Engineer: The target is the zinc ribbon domain-containing protein from Candidatus Woesearchaeota archaeon, and its sequence, possibly one domain of the whole, is MRVEYKQKCVRCKKNFVIVTRNTPYPTCHECQKGQMEKEITDPEMKKFFDIPEKFYTENQFLRNIKISYARYGQLTEKQRSAFEKTVIKMKEAKE
The starting binder is SDGLSAEEQKKIMFQIHEENKDLSEEGVAALVKERFSDRELRRIIKAMTDDDVERNYNVFGNNLAPYWTEDDG

Folding the sequences together gives this model.
Amino acid sequence: MRVEYKQKCVRCKKNFVIVTRNTPYPTCHECQKGQMEKEITDPEMKKFFDIPEKFYTENQFLRNIKISYARYGQLTEKQRSAFEKTVIKMKEAKE
Amino acid sequence: SDGLSAEEQKKIMFQIHEENKDLSEEGVAALVKERFSDRELRRIIKAMTDDDVERNYNVFGNNLAPYWTEDDG
């Protein structure tokens, strides 16, 4: 049986995040949102990151990929593949 | 070398965190950068499954990011 539990964000020490496995550095959306604010101008990447906002609120891996794109202006195929797989898993879990 | 595969090196990378859980995200990434050369880190990243990629980000954050973007060429 898979168990979900809450842990405090390691940055603010205030917000709780839901974790399901080894997430040693749980980080809340609020602490990371500023790093994702850079405008995305590439139409294909705008569409790539156009997923429900709740997914970003709930999943720090998705936020970290978006932050990587904001910083470097590109993603590798492995980053894109893992991001898309996670989005599919989250869509399936909500249905 | 001792014949370590990229898969074995990947396991060692994650084991460094398992042995140093008192360190910050940045601290454990620094130990990984001390243990592995840039070439080895890129080799490990190329060997990652989708689950490994997620774990990498959950454990190291974006502290290994240069080894992701420079290998996109």
All the structures and binding effects here come from computation, and none has been measured. Does the H17G/E54I mutant outperform the starting design at binding?

Analyst: Yes, it is predicted to outperform it, so both mutations carry forward. H17, on the binder's first helix, packs against the target's loop residues P24 and Y25, and G17 gives up that contact. On the fourth helix, E54 lies against the target's F61, and I54 keeps that contact. A nonpolar side chain probably suits an aromatic ring better than a charged one does, but the two mutations came together, so neither can claim the gain.

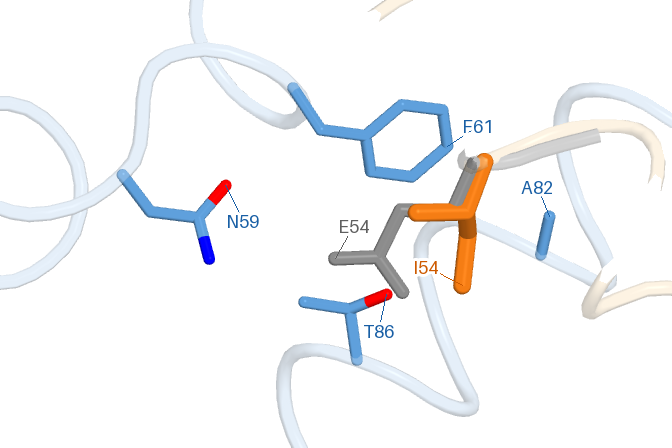
E54I in close-up, with the old side chain gray, the new one orange, and the target's N59, F61, A82 and T86 blue. Each close-up shows one of several predicted models, with close polar atoms joined by dashes; some don't hold up in repeat predictions, and the text doesn't count them.

Engineer: If we now make Y57K, also on the fourth helix, do we lose affinity?

Analyst: Yes, predicted affinity falls a long way, and the best design so far stays as it was. Y57 is central to the modelled interface: it packs on the target's F61, N64 and I65 and hydrogen-bonds to S68 and Q79. With K57, the model no longer places the binder on the target with any confidence, so there are no new contacts to read. The likely reason is that lysine has no aromatic ring to fill that space.

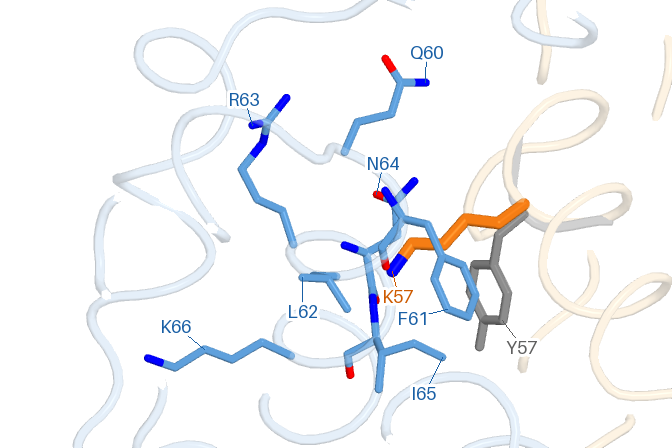
Y57K laid onto the earlier design's pose, with the target's Q60, F61, L62, R63, N64, I65 and K66.

Engineer: Imagine a version that differs from the best design so far only by T69I, in the loop near the binder's C-terminus. How would its affinity compare?

Analyst: It is predicted to be comparable, so T69 stays. T69 packs on the target's Y72, and I69 reaches both Y72 and Q74. Against that, Y57 loses its hydrogen bond to S68, and N62 loses those to S68 and to the side chain of N64. Perhaps the added nonpolar contact and the lost polar ones offset each other.

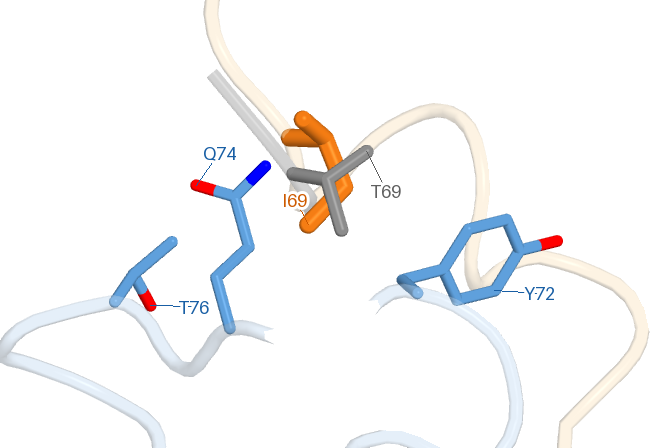
T69I in close-up, with the target's Y72, Q74 and T76.

Engineer: How would binding shift if the binder took on E25R/D50T/P66F, on helices two, four and five?

Analyst: It would probably weaken, and by a large margin, so none of the three is kept. R25 still packs on the target's Y25, as E25 does, and adds a backbone hydrogen bond there. D50 hydrogen-bonds to S81 and packs on S81, A82 and K85, whereas T50 touches only A82. P66 grazes Y72, and F66 has no lasting contact. N62 also loses its hydrogen bonds to N64. Threonine's smaller side chain may explain the contacts lost at 50, but the drop can't be assigned to one mutation.

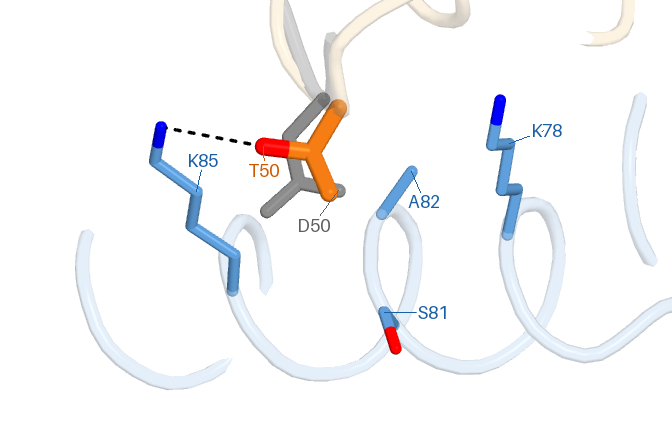
D50T in close-up, with the target's K78, S81, A82 and K85.

Engineer: Back to position 57. How's binding affected by Y57D?

Analyst: Negatively, and severely, according to the prediction; Y57 remains. Once more the modelled placement on the target becomes unreliable. Aspartate is small and negatively charged, where lysine was long and positive. As both fail, the sign of the charge is probably not the issue. What they share is the loss of the ring that sits against F61, N64 and I65.

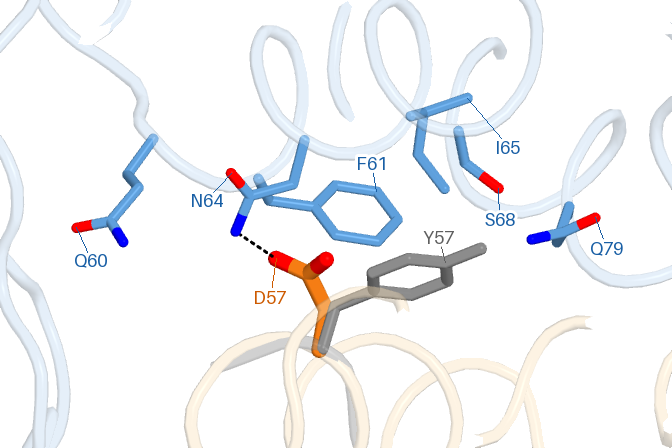
Y57D in close-up, with the target's Q60, F61, N64, I65, S68 and Q79.

Engineer: If the N62L/T69I mutant were made, would it lose grip on the target? N62 is on the fifth helix.

Analyst: Yes, its grip is predicted to loosen greatly, so the best design so far is unchanged. N62 hydrogen-bonds to the backbone and side chain of the target's N64 and to S68. L62 packs on I67, S68 and R71 instead, and those hydrogen bonds are gone. I69 again packs on Y72 and Q74. T69I alone left this same design about level, so the loss points to N62L. Leucine can't form the side-chain hydrogen bonds that asparagine does, and its new packing apparently doesn't make up for them.

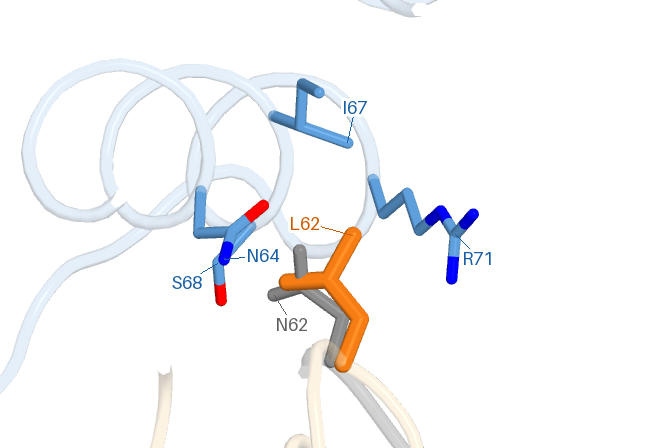
N62L in close-up, with the target's N64, I67, S68 and R71.

Engineer: Does the D71A mutant, changed in the C-terminal loop, outperform the best design so far?

Analyst: No, the two are predicted to perform alike, and D71 stays. D71 only grazes the target's Q74, and A71 has no steady contact at all. With so little at stake there, a neutral result is what one would expect.

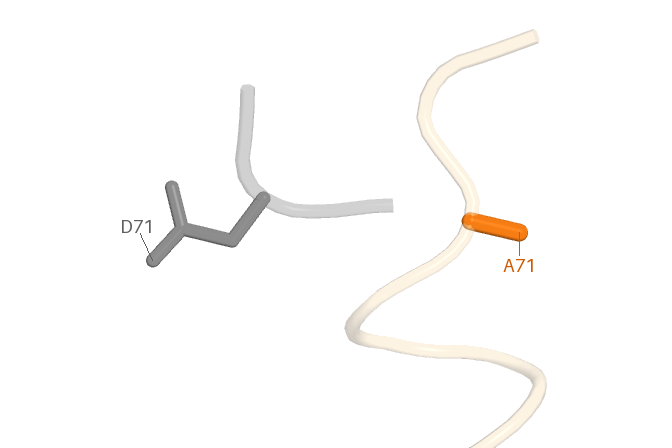
D71A in close-up, with the old binder laid onto the new pose and no target residue near enough to draw.

Engineer: If we make V53R/P66F/W68G, do we lose affinity?

Analyst: Yes, the predicted loss is large, and all three are dropped. V53, on the fourth helix, packs on the target's F61 and A82. On the fifth, P66 brushes Y72 and W68 packs on Q79. The mutant has no trustworthy modelled placement, so its own contacts can't be read. A long, charged arginine is probably a poor match for the nonpolar surface of F61 and A82, and glycine has no side chain to replace tryptophan's, but the mutations aren't separated.

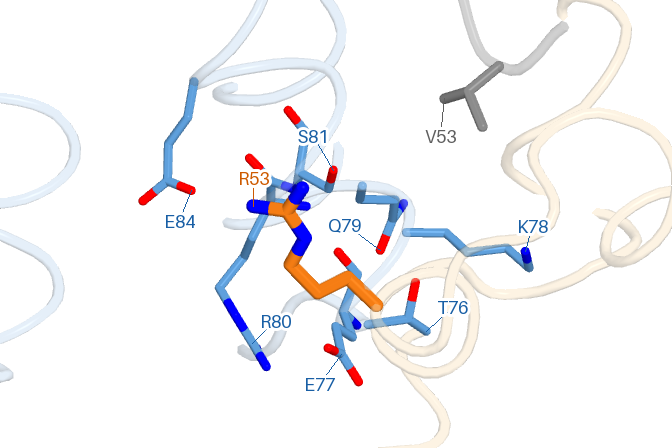
V53R laid onto the earlier design's pose, with the target's T76, E77, K78, Q79, R80, S81 and E84.

Engineer: Imagine the best design so far with only E25Q/W68F/T69I added. How would its affinity compare?

Analyst: Higher, by prediction, so all three join the best design so far. Q25 keeps the packing on the target's Y25 without the negative charge. F68 stays aromatic and packs on K78 as well as Q79. I69 now packs on Q74 but not Y72. Elsewhere, L23 gains a backbone hydrogen bond to Y25 while K21 loses one, and V28 now packs on Y25. T69I alone changed little, so it probably isn't the whole story, but E25Q and W68F can't be told apart.

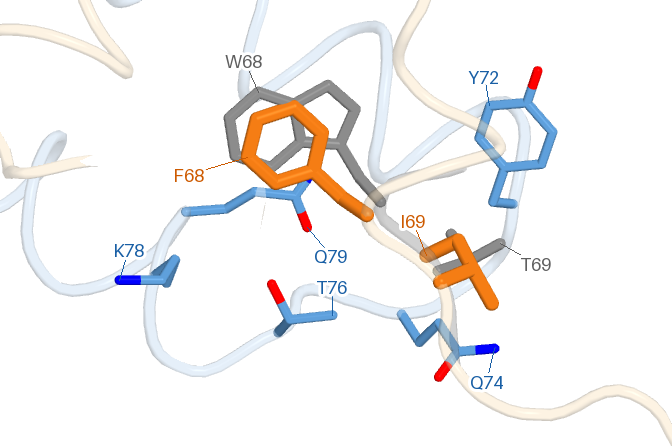
W68F and T69I in close-up, with the target's Y72, Q74, T76, K78 and Q79.

Engineer: How would binding shift with D50N?

Analyst: It would probably not shift, so D50 stays. N50 keeps everything D50 has: the hydrogen bond to S81 and the packing on S81, A82 and K85. The two side chains are close in size and both polar, so the negative charge itself seems to matter little here.

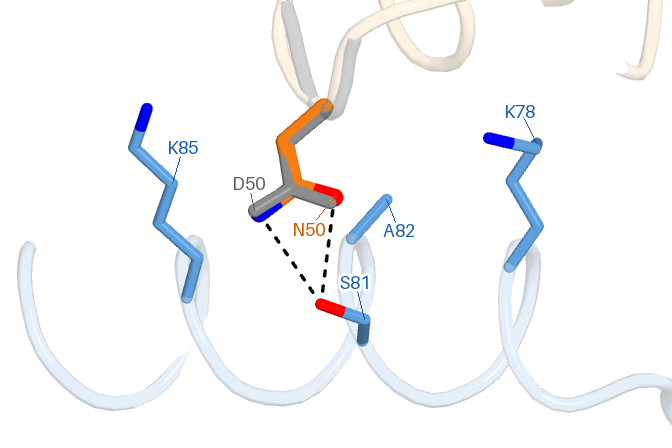
D50N in close-up, with the target's K78, S81, A82 and K85.

Engineer: How's binding affected by L23F/D50N/Y57A?

Analyst: Very badly, the prediction says, and the mutant is set aside. Its modelled placement isn't reliable. L23, in a loop, reaches the target's Y25 through a backbone hydrogen bond, so its side chain isn't what makes that contact. D50N alone was neutral on this same design, which leaves L23F, Y57A or both under suspicion. Alanine, like lysine and aspartate, removes the ring at 57, so Y57A may well contribute.

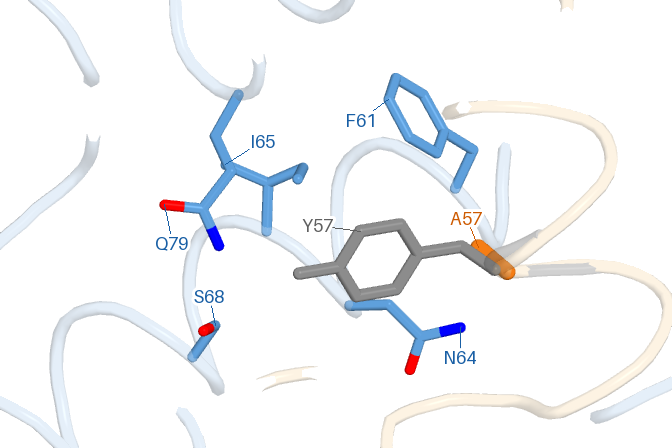
Y57A laid onto the earlier design's pose, with the target's F61, N64, I65, S68 and Q79.

Engineer: If the N58F mutant were made, would it lose grip? N58 is one residue along from Y57.

Analyst: Yes, its grip is expected to loosen greatly, so N58 stays. N58 makes only glancing contact with the target's N22, P24, Y25, Q60 and F61. F58 packs firmly on T23, Q60 and F61, yet V28 loses its packing on Y25 and F68 loses K78. The larger side chain may be disturbing its neighbors, so more contact at one position doesn't mean a better interface.

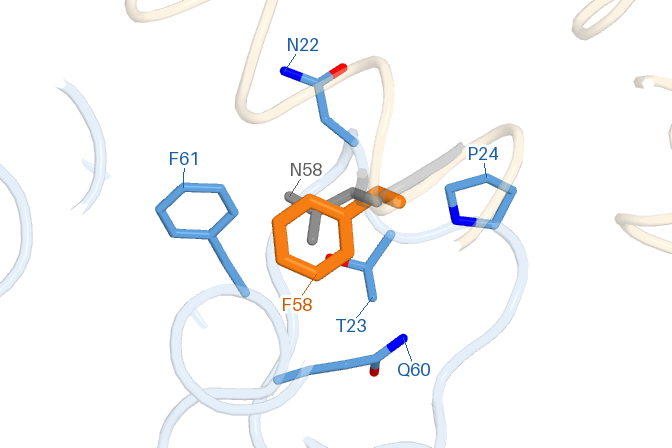
N58F in close-up, with the target's N22, T23, P24, Q60 and F61.

Engineer: Does N58L, with a smaller nonpolar side chain, outperform the best design so far?

Analyst: No, it is predicted to underperform, though less drastically than N58F. L58 packs on N22, Q60 and F61, R55 picks up packing on N22, and Y57 adds a backbone hydrogen bond to N64. V28 again loses its packing on Y25, the one loss the two mutants share. Size could be the problem here too, but the contacts alone don't settle it.

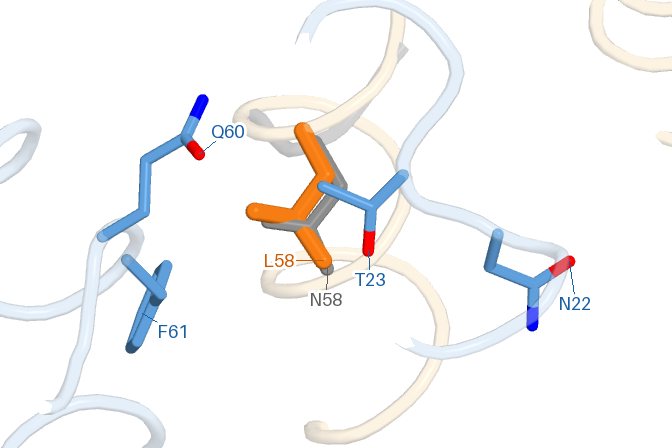
N58L in close-up, with the target's N22, T23, Q60 and F61.

Engineer: If we make K46E/V53W, do we lose affinity?

Analyst: Yes, a large loss is predicted, and neither mutation is kept. K46, on the third helix, gives a backbone hydrogen bond to the target's K78, and V53 packs on F61 and A82. The mutant has no dependable modelled placement. Tryptophan is much bulkier than valine and may not fit beside F61 and A82, but K46E came with it, so the blame stays open.

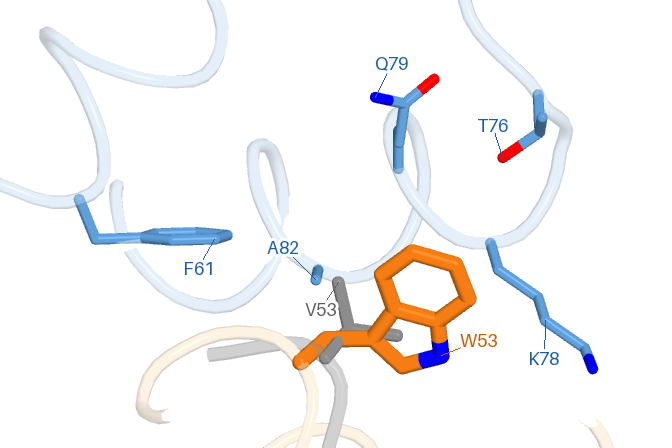
V53W in close-up, with the target's F61, T76, K78, Q79 and A82.

Engineer: Then take V53L by itself. How would its affinity compare?

Analyst: Much lower, by prediction, so V53 stays. L53 still packs on the target's F61 but trades A82 for K78. Around it, D50 gains a salt bridge with K85 but loses its hydrogen bond to S81 and its packing there, while D51 loses its own salt bridge with K85. Leucine is nonpolar like valine, so the likely trouble is its larger size.

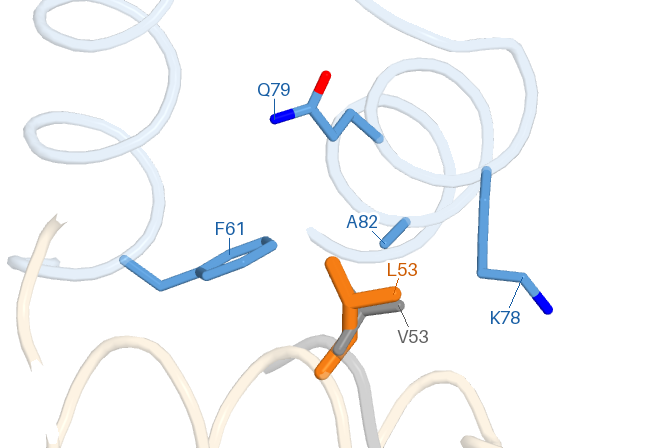
V53L in close-up, with the target's F61, K78, Q79 and A82.

Engineer: How would binding shift if the binder took on P66E?

Analyst: It would probably strengthen, and E66 enters the best design so far. P66 packs on the target's Y72, and so does E66, with no other contact listed as changing. The contacts therefore don't explain the gain.

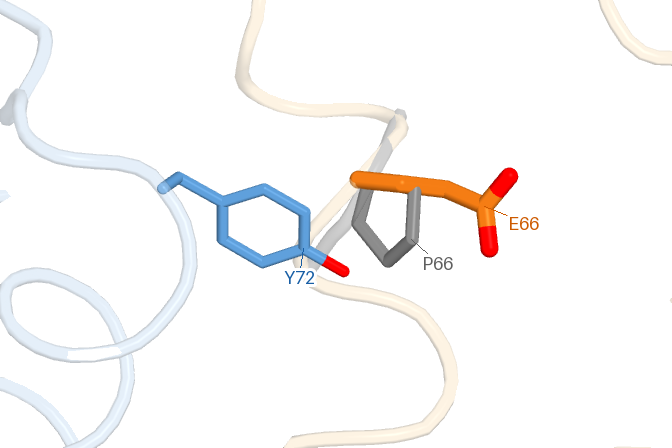
P66E in close-up, with the target's Y72.

Engineer: Which design comes out on top, and what does it carry?

Analyst: The overall best is the P66E mutant, which combines H17G, E54I, E25Q, W68F, T69I and P66E. It is predicted to bind far better than the starting design, and its modelled interface is confident. The sequence is SDGLSAEEQKKIMFQIGEENKDLSQEGVAALVKERFSDRELRRIIKAMTDDDVIRNYNVFGNNLAEYFIEDDG

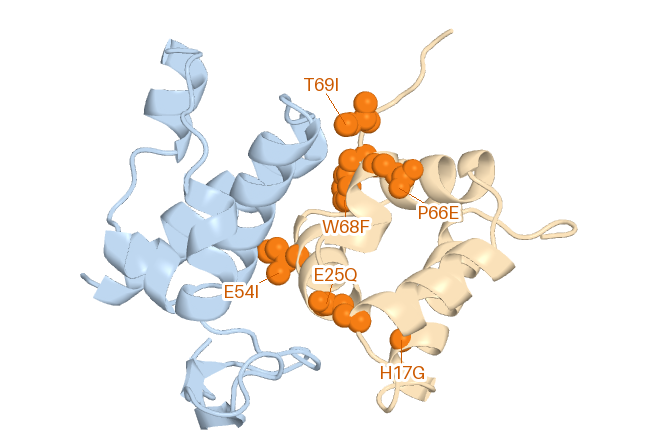
The whole final complex, with the target pale blue, the binder pale orange, and the side chains that differ from the start shown as orange spheres.

Engineer: So what does this target want from a binder?

Analyst: The predictions favor an aromatic, hydrogen-bonding tyrosine at 57, set against the target's F61, N64 and I65; lysine and aspartate each fail there alone, and alanine fails in company. Beside it, position 53 wants a compact nonpolar side chain against F61 and A82. Valine serves, leucine is too much, and arginine and tryptophan appear only in failed combinations.

Position 62 wants asparagine, to hydrogen-bond with N64 and S68. Position 50 accepts aspartate or asparagine, both of which hold S81, A82 and K85; threonine loses most of that, though it was tested only in company. At 58, keep asparagine, since larger nonpolar residues add contacts and still lose predicted affinity.

Around the edge, the best design has glutamine at 25 against Y25, isoleucine at 54 against F61, phenylalanine at 68 against K78 and Q79, and isoleucine at 69 near Y72 and Q74. These arrived in groups, so their separate worth is uncertain, except that T69I was neutral when tried alone. Glutamate at 66 is favored over proline, for reasons the contacts don't show, while position 71 seems indifferent to losing its charge. L23, K46 and M48 contribute backbone hydrogen bonds, to Y25 and K78, so the shape of the chain matters there.

The broad lesson is to protect the packing around F61 and the polar contacts beside it, and to avoid adding bulk just to touch more of the target.